Engineer: The target is the host attachment protein from Verrucomicrobiota.

Target sequence: MRIDTIITADLGHLKAYRVWVDELSGKTHIQILADQILPEAHKKLADLETDARGRYSVRTGKVALGRPAGEVHNVELEIRKRLLGQLAQEIDSLLHREGSKHWGLAAGSEVLPRLLEKLSASSRERLVKTVPADLTKLDKEEVFSRFVA

Starting minibinder sequence: SEEEEDLWNIEELAAAAAAAFQVYLENKNAAYELDGEKGELARRRARRAFRVFLRLMAKLKKKRQ

Computed backbone of the complex, before any changes:
């Protein structure tokens, strides 16, 4: 099956590429369909830090014994769940809008399984390959090479 | 020991979920290329692997990841 769409993602970045082969030359072409930063992700995390008035940054920068981190950790988990849901909705919308038939997804190993779970059944059915790496900083040729390797 | 966190269990669950999804993809892709009973076997294996994936994700959610 030939991939017609490649999507790379992390919690704050979504990039998408259309892929096709020129019938005459046999060359593969890659067109950028989307390259977007998800500002809601950055704003919500910044709001959390500001609202904490130092609480989150001073006490609990990481999970710590003694459990003031428990409340901060729960808030961060809820924000990440919401962002994963928004990312999945954006992916579903893009695949529908572009009429994608067979697509590939790249996301870091920590994000990938959670994102896969939140995709629509239609999007998962059309998914043919995953790459467990965050490729959002690579150019289109490098991204494509990771899917054909 | 018990105070060292459950982080390695979370990592193990995430890796196992990713592996189950890979088995799902391999069998789903094979089913597109196979006919008859071989194609039906591949589809059955894909459905089973996907159910395993969902079960592991449910456990991962319980760990608050």

Analyst: All structures here are computed, so every effect on binding is a prediction rather than a measurement.

Engineer: What does K28S do to the binder?

Analyst: Predicted binding is reduced. K28, on the binder's second helix, hydrogen-bonds to the backbone of target E125 and L127 and rests against E125. With serine, the design has no reliable placement on the target. Serine can form hydrogen bonds too, but it is probably too short to reach those backbone atoms.

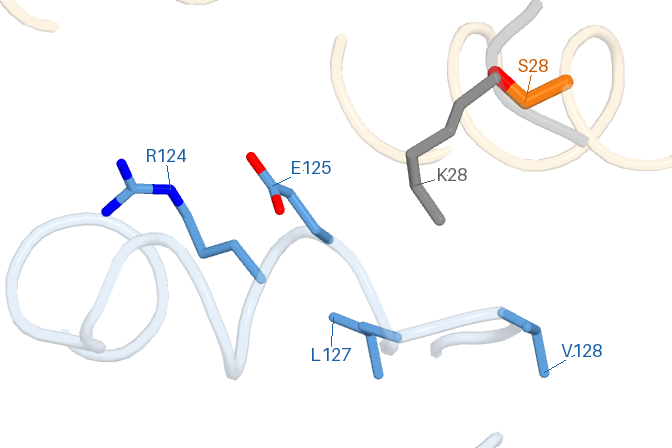
K28S is shown with the old side chain in gray, the new one in orange, and target R124, E125, L127 and V128 in blue. The close-ups each come from a single predicted structure, whose polar contacts are dashed; the text counts only contacts that most of the models share.

Engineer: How about L25W, a turn earlier on that helix?

Analyst: The predicted effect is negative. Binder L25 lies against target L127 and K129, whereas the tryptophan design has no well-defined bound position. The much larger indole ring may not fit the space that leucine fills.

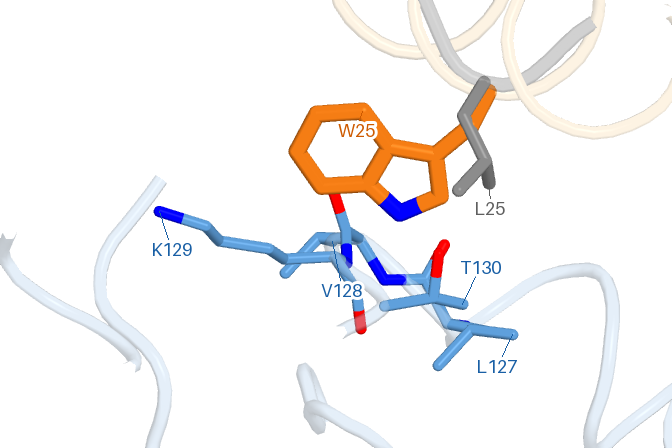
L25W is overlaid on the parent's pose beside target L127, V128, K129 and T130.

Engineer: And F21L?

Analyst: It is expected to reduce affinity. F21, also on the binder's second helix, sits against target L116, R124 and L127. How the leucine design would dock is uncertain. Leucine is still hydrophobic, which suggests that this patch also needs the size or flat face of the phenyl ring.

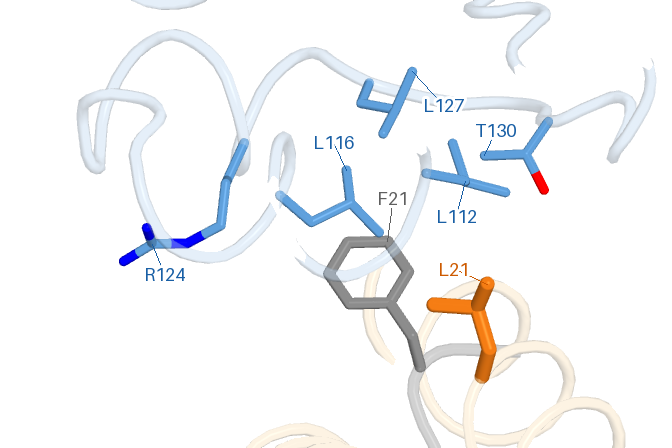
F21L appears with target L112, L116, R124, L127 and T130.

Engineer: What happens with F53I, on the binder's third helix?

Analyst: That edit is predicted to be harmful. Binder F53 covers P113 and E117 on a target helix, and no dependable complex emerges with isoleucine. Aromatic rings often stack well on proline, and a smaller, branched side chain may be a poor substitute.

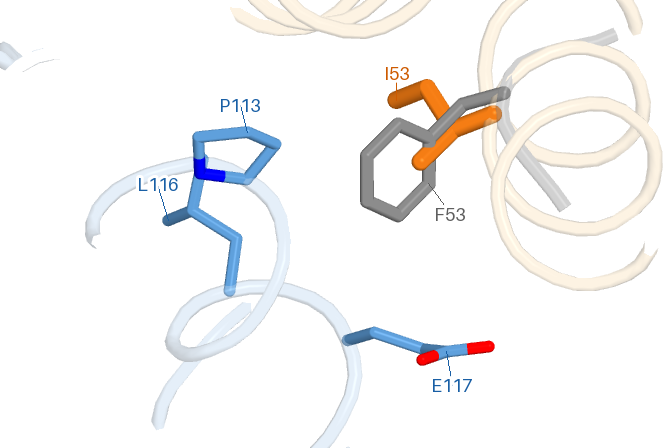
F53I is superimposed on the parent's pose near target P113, L116 and E117.

Engineer: Suppose two neighbors change together, as in F53V/M57Y?

Analyst: Predicted binding is reduced. In the parent sequence, binder F53 and M57 both touch target P113 and E117, and M57 also reaches target R114. This design shrinks one side chain and enlarges the other, and its placement is unresolved. The effects of the two edits cannot be separated.

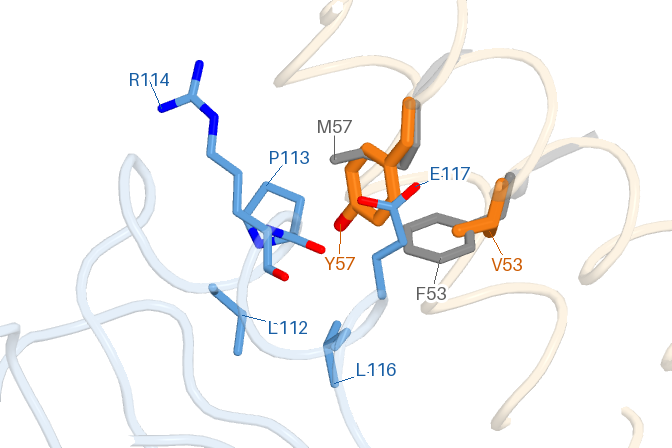
F53V/M57Y is laid onto the parent's pose with target L112, P113, R114, L116 and E117.

Engineer: What about M57E alone?

Analyst: Its predicted effect is negative. The flexible, nonpolar binder methionine lies across target P113, R114 and E117, while the glutamate design gives no trustworthy contacts. An acid could in principle pair with R114, but it would also sit near acidic E117 and give up nonpolar surface, which may cost more.

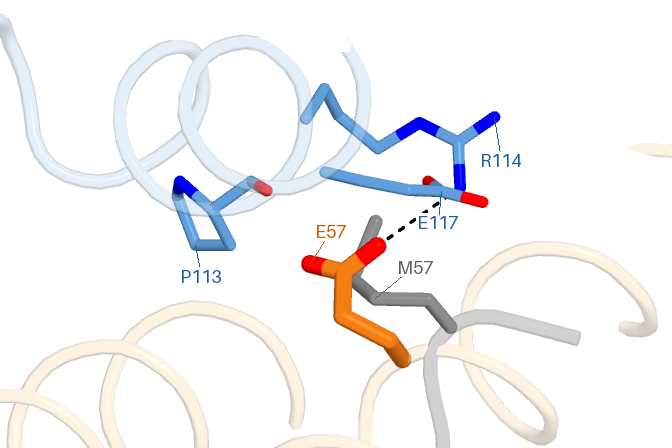
M57E is drawn with target P113, R114 and E117.

Engineer: Back on the second helix, how does Q22E fare?

Analyst: Predicted binding is improved. Binder Q22 only grazes T130, on a target strand, whereas E22 forms a hydrogen bond to it. The two side chains are similar in size, but a carboxylate is a stronger acceptor for the threonine hydroxyl, which plausibly explains the gain. Q22E becomes part of the parent sequence.

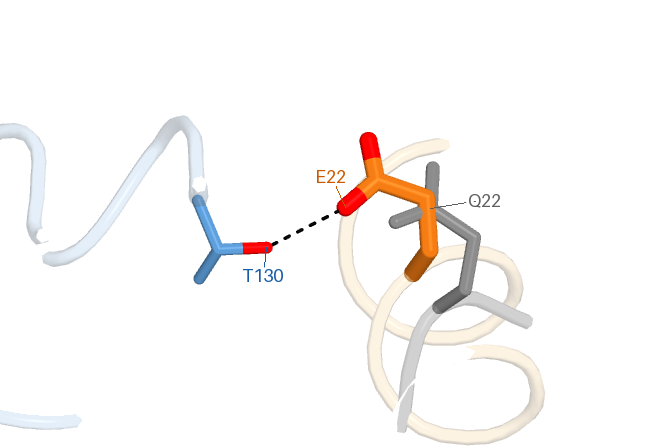
Q22E is shown next to target T130.

Engineer: On that background, what does M57Q do?

Analyst: It is expected to reduce affinity sharply. The contacts of binder M57 with target P113, R114 and E117 give way to an uncertain complex. Glutamine is neutral, so charge repulsion cannot explain every loss at this position. A more likely common thread is that methionine's slender, nonpolar chain suits this surface.

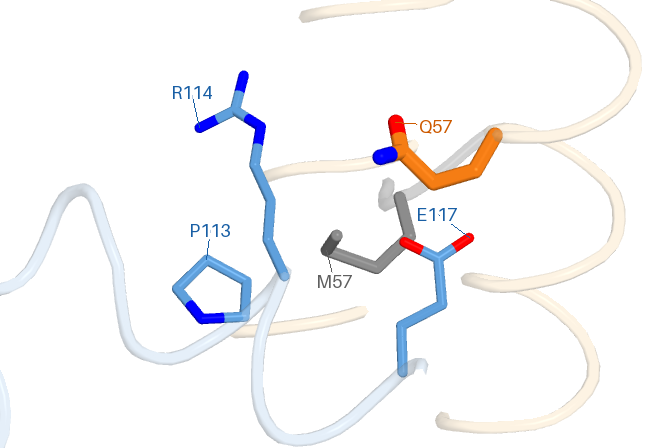
M57Q appears beside target P113, R114 and E117.

Engineer: What if methionine goes in elsewhere, with F21M?

Analyst: The predicted effect is strongly negative. Binder F21 contacts target L116, R124 and L127, but the methionine design has no convincing bound arrangement. As with leucine, hydrophobic character alone does not seem to replace a rigid ring.

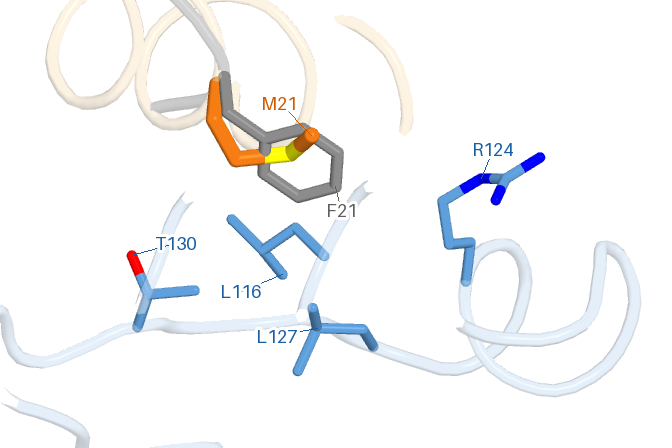
F21M is overlaid on the parent's pose among target L116, R124, L127 and T130.

Engineer: How does F21Y/F53D compare with the parent sequence?

Analyst: Predicted binding is greatly reduced. In the parent sequence, both binder phenylalanines touch target L116, and F53 still covers target P113 and E117. The new design cannot be placed with any certainty. A hydroxyl and a charge may both be costly to bury here, though neither edit can be singled out.

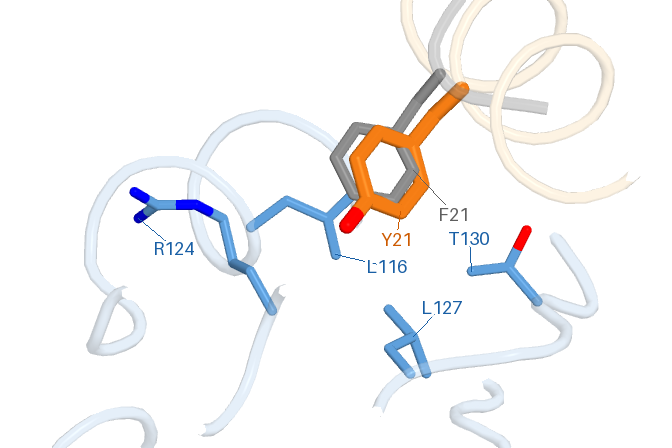
The F21Y edit of this pair is shown with target L116, R124, L127 and T130.

Engineer: What is the outcome for L25F?

Analyst: It is predicted to be very harmful. Binder L25 fits against target L127 and K129, and with phenylalanine the placement becomes unreliable. Together with the tryptophan result, this suggests that the site accommodates a compact aliphatic side chain better than an aromatic one.

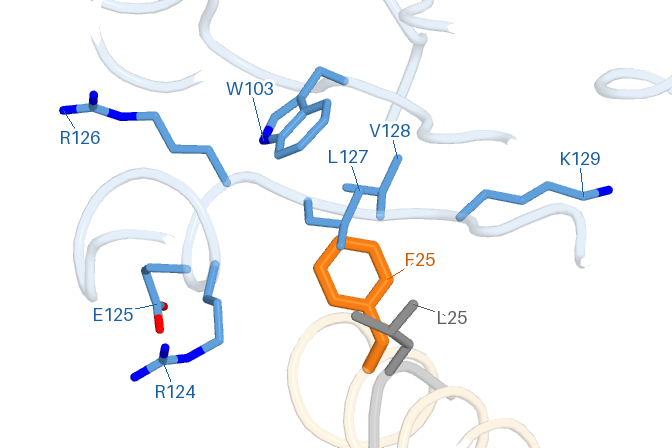
L25F is laid onto the parent's pose near target W103 and the stretch from R124 to K129.

Engineer: And N29Q/F53Y, two chemically conservative edits?

Analyst: Together they are expected to reduce affinity substantially. Binder N29, on the second helix, touches target M1 and V128 and hydrogen-bonds to the V128 backbone. Binder F53 lies on target P113, L116 and E117. No clear binding mode remains. The longer amide might misalign the hydrogen bond, or the added hydroxyl might fit poorly, but the pair does not tell us which.

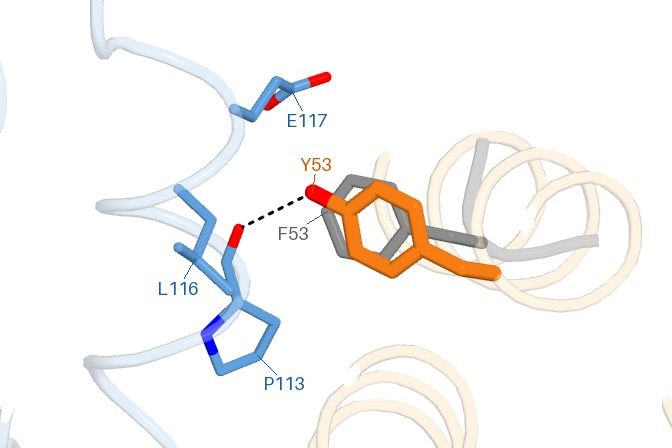
The F53Y edit of this design appears with target P113, L116 and E117.

Engineer: What does a larger ring do, with F21W?

Analyst: Predicted binding is reduced by a wide margin. Binder F21 nestles against target L116, R124 and L127, while the tryptophan design has no settled position. Since leucine and methionine also fall short, the patch appears to select for phenylalanine's particular shape.

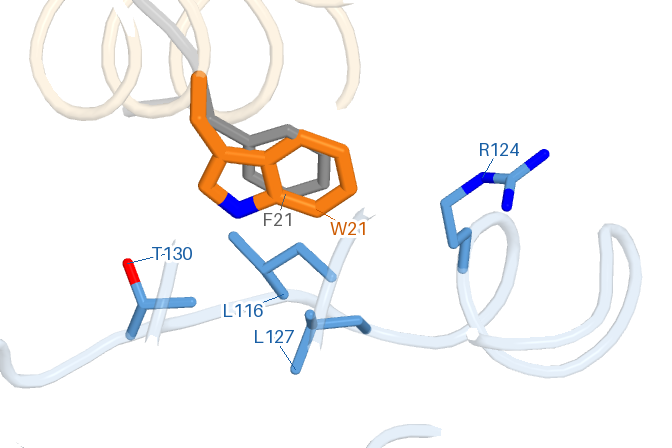
F21W is drawn among target L116, R124, L127 and T130.

Engineer: How about E22I/L25F?

Analyst: The predicted effect is strongly negative. Isoleucine cannot make the hydrogen bond from binder E22 to target T130, and the leucine against target L127 and K129 is replaced as well. The resulting complex is poorly defined. L25F already causes a large predicted loss alone, so this says little about isoleucine itself.

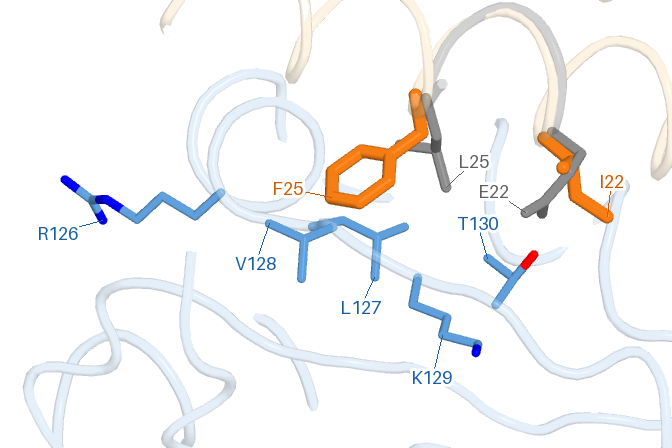
E22I/L25F is superimposed on the parent's pose along target R126 to T130.

Engineer: Where does F21V/F53K stand?

Analyst: It is expected to reduce affinity severely. The binder loses both the ring against target L116, R124 and L127 and the ring over target P113, L116 and E117, and its position on the target becomes unclear. Valine is probably too small for the first patch. Lysine might pair with E117, but it offers no flat face to P113. Either edit, or both, could be responsible.

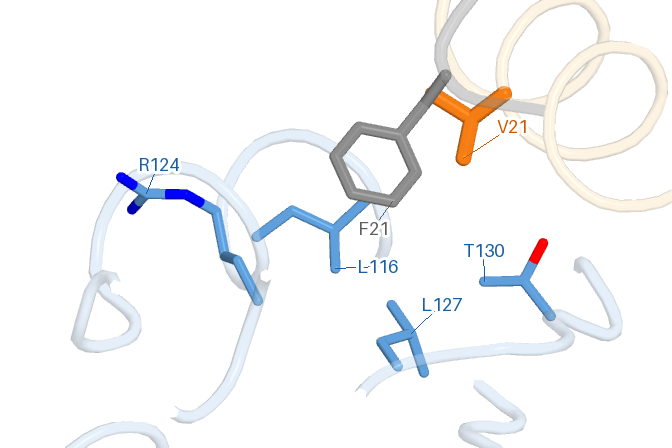
The F21V edit of this pair is shown with target L116, R124, L127 and T130.

Engineer: What comes of E22R/F53I?

Analyst: That pair is predicted to be very harmful. It reverses the charge of the binder residue that hydrogen-bonds to target T130 and removes the ring over target P113, L116 and E117. No credible placement results. F53I is unfavorable alone in the starting sequence, but arginine's share is unknown.

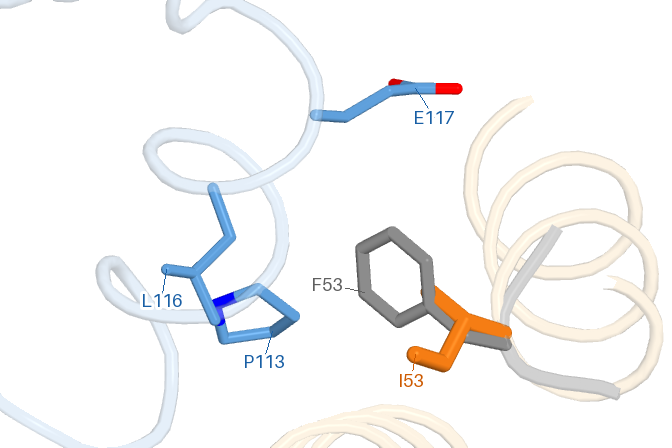
The F53I edit of this design is overlaid on the parent's pose with target P113, L116 and E117.

Engineer: And R64E, near the end of the binder's third helix?

Analyst: Predicted binding is greatly improved. Binder R64 puts a positive charge close to target R114, which is also positive. E64 instead forms a salt bridge with R114, rests against target L77 and makes a backbone hydrogen bond with target H73. Turning a repulsion into an attraction probably accounts for much of the gain. R64E joins Q22E in the parent sequence.

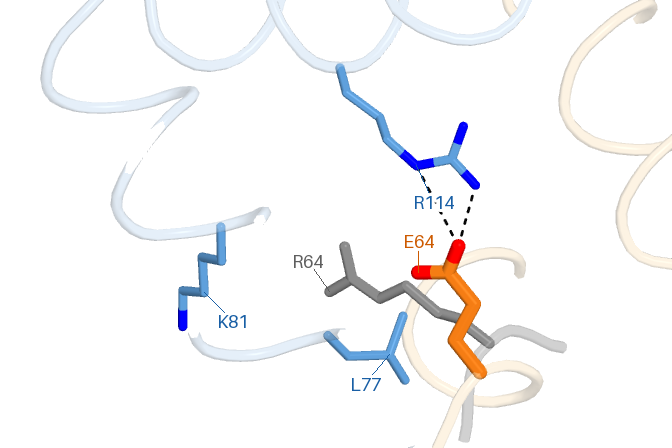
R64E is drawn with target L77, K81 and R114.

Engineer: What about A14E/A18I, on the second helix?

Analyst: The pair is expected to enhance affinity. Binder A14 only brushes target P113, and A18 has no consistent contact. E14 lies against target E110, P113 and R114 and forms a salt bridge with R114, while I18 fits against target S109, L112, P113 and P132. The longer side chains seem to fill space that the alanines leave open, though neither can be credited alone. Elsewhere, binder F21 gains a contact with target T130, binder E22 loses its hydrogen bond to that residue, and binder F53 no longer touches target L116. Both edits are carried forward.

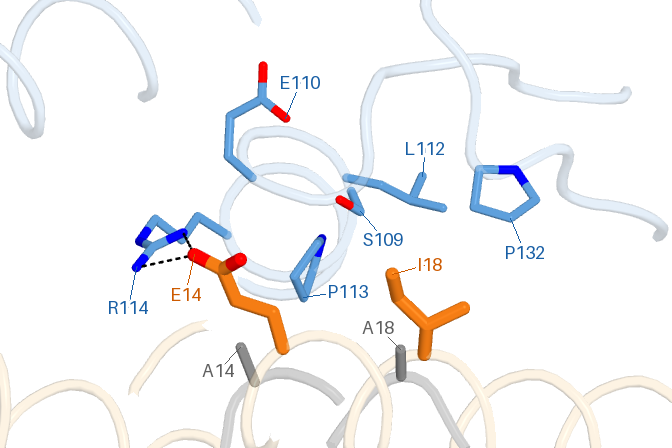
A14E/A18I appears with target S109, E110, L112, P113, R114 and P132.

Engineer: Which design ranks best overall?

Analyst: The one carrying A14E/A18I/Q22E/R64E. Its predicted binding is much improved over the starting sequence, and its interface is modeled with confidence.

Final sequence: SEEEEDLWNIEELEAAAIAAFEVYLENKNAAYELDGEKGELARRRARRAFRVFLRLMAKLKKKEQ

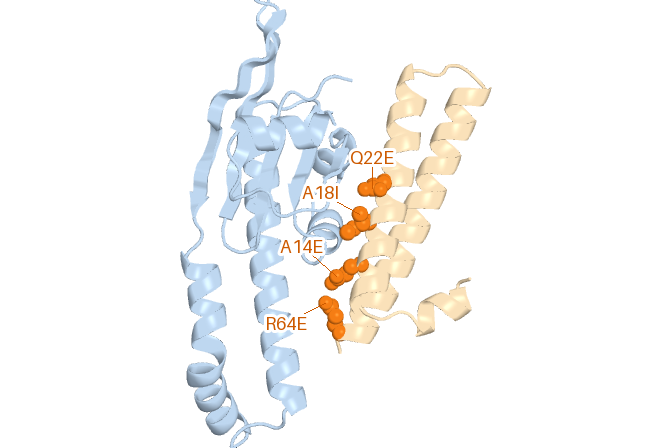
The whole final complex shows the target in pale blue and the binder in pale orange, with the A14E, A18I, Q22E and R64E side chains as orange spheres.

Engineer: So what does this target want from a binder?

Analyst: The predictions favor a closely fitted nonpolar core on the binder's second and third helices. That means phenylalanine at 21 against target L116, R124 and L127, leucine at 25 against target L127 and K129, and phenylalanine at 53 with methionine at 57 over target P113 and E117. Beside the core, they favor lysine at 28, long enough to reach the target backbone. Binder N29, Y32 and K61 add polar contacts, but no design isolates their value.

Around the edge, they favor glutamate at binder position 64, facing target R114, and glutamate at 14 together with isoleucine at 18. Glutamate at 22 is also predicted to be helpful, although its hydrogen bond does not persist in the final design. They disfavor a positive charge near target R114, a short side chain at binder position 28, aromatic rings at 25, polar residues at 57, and departures from phenylalanine at 21 or 53.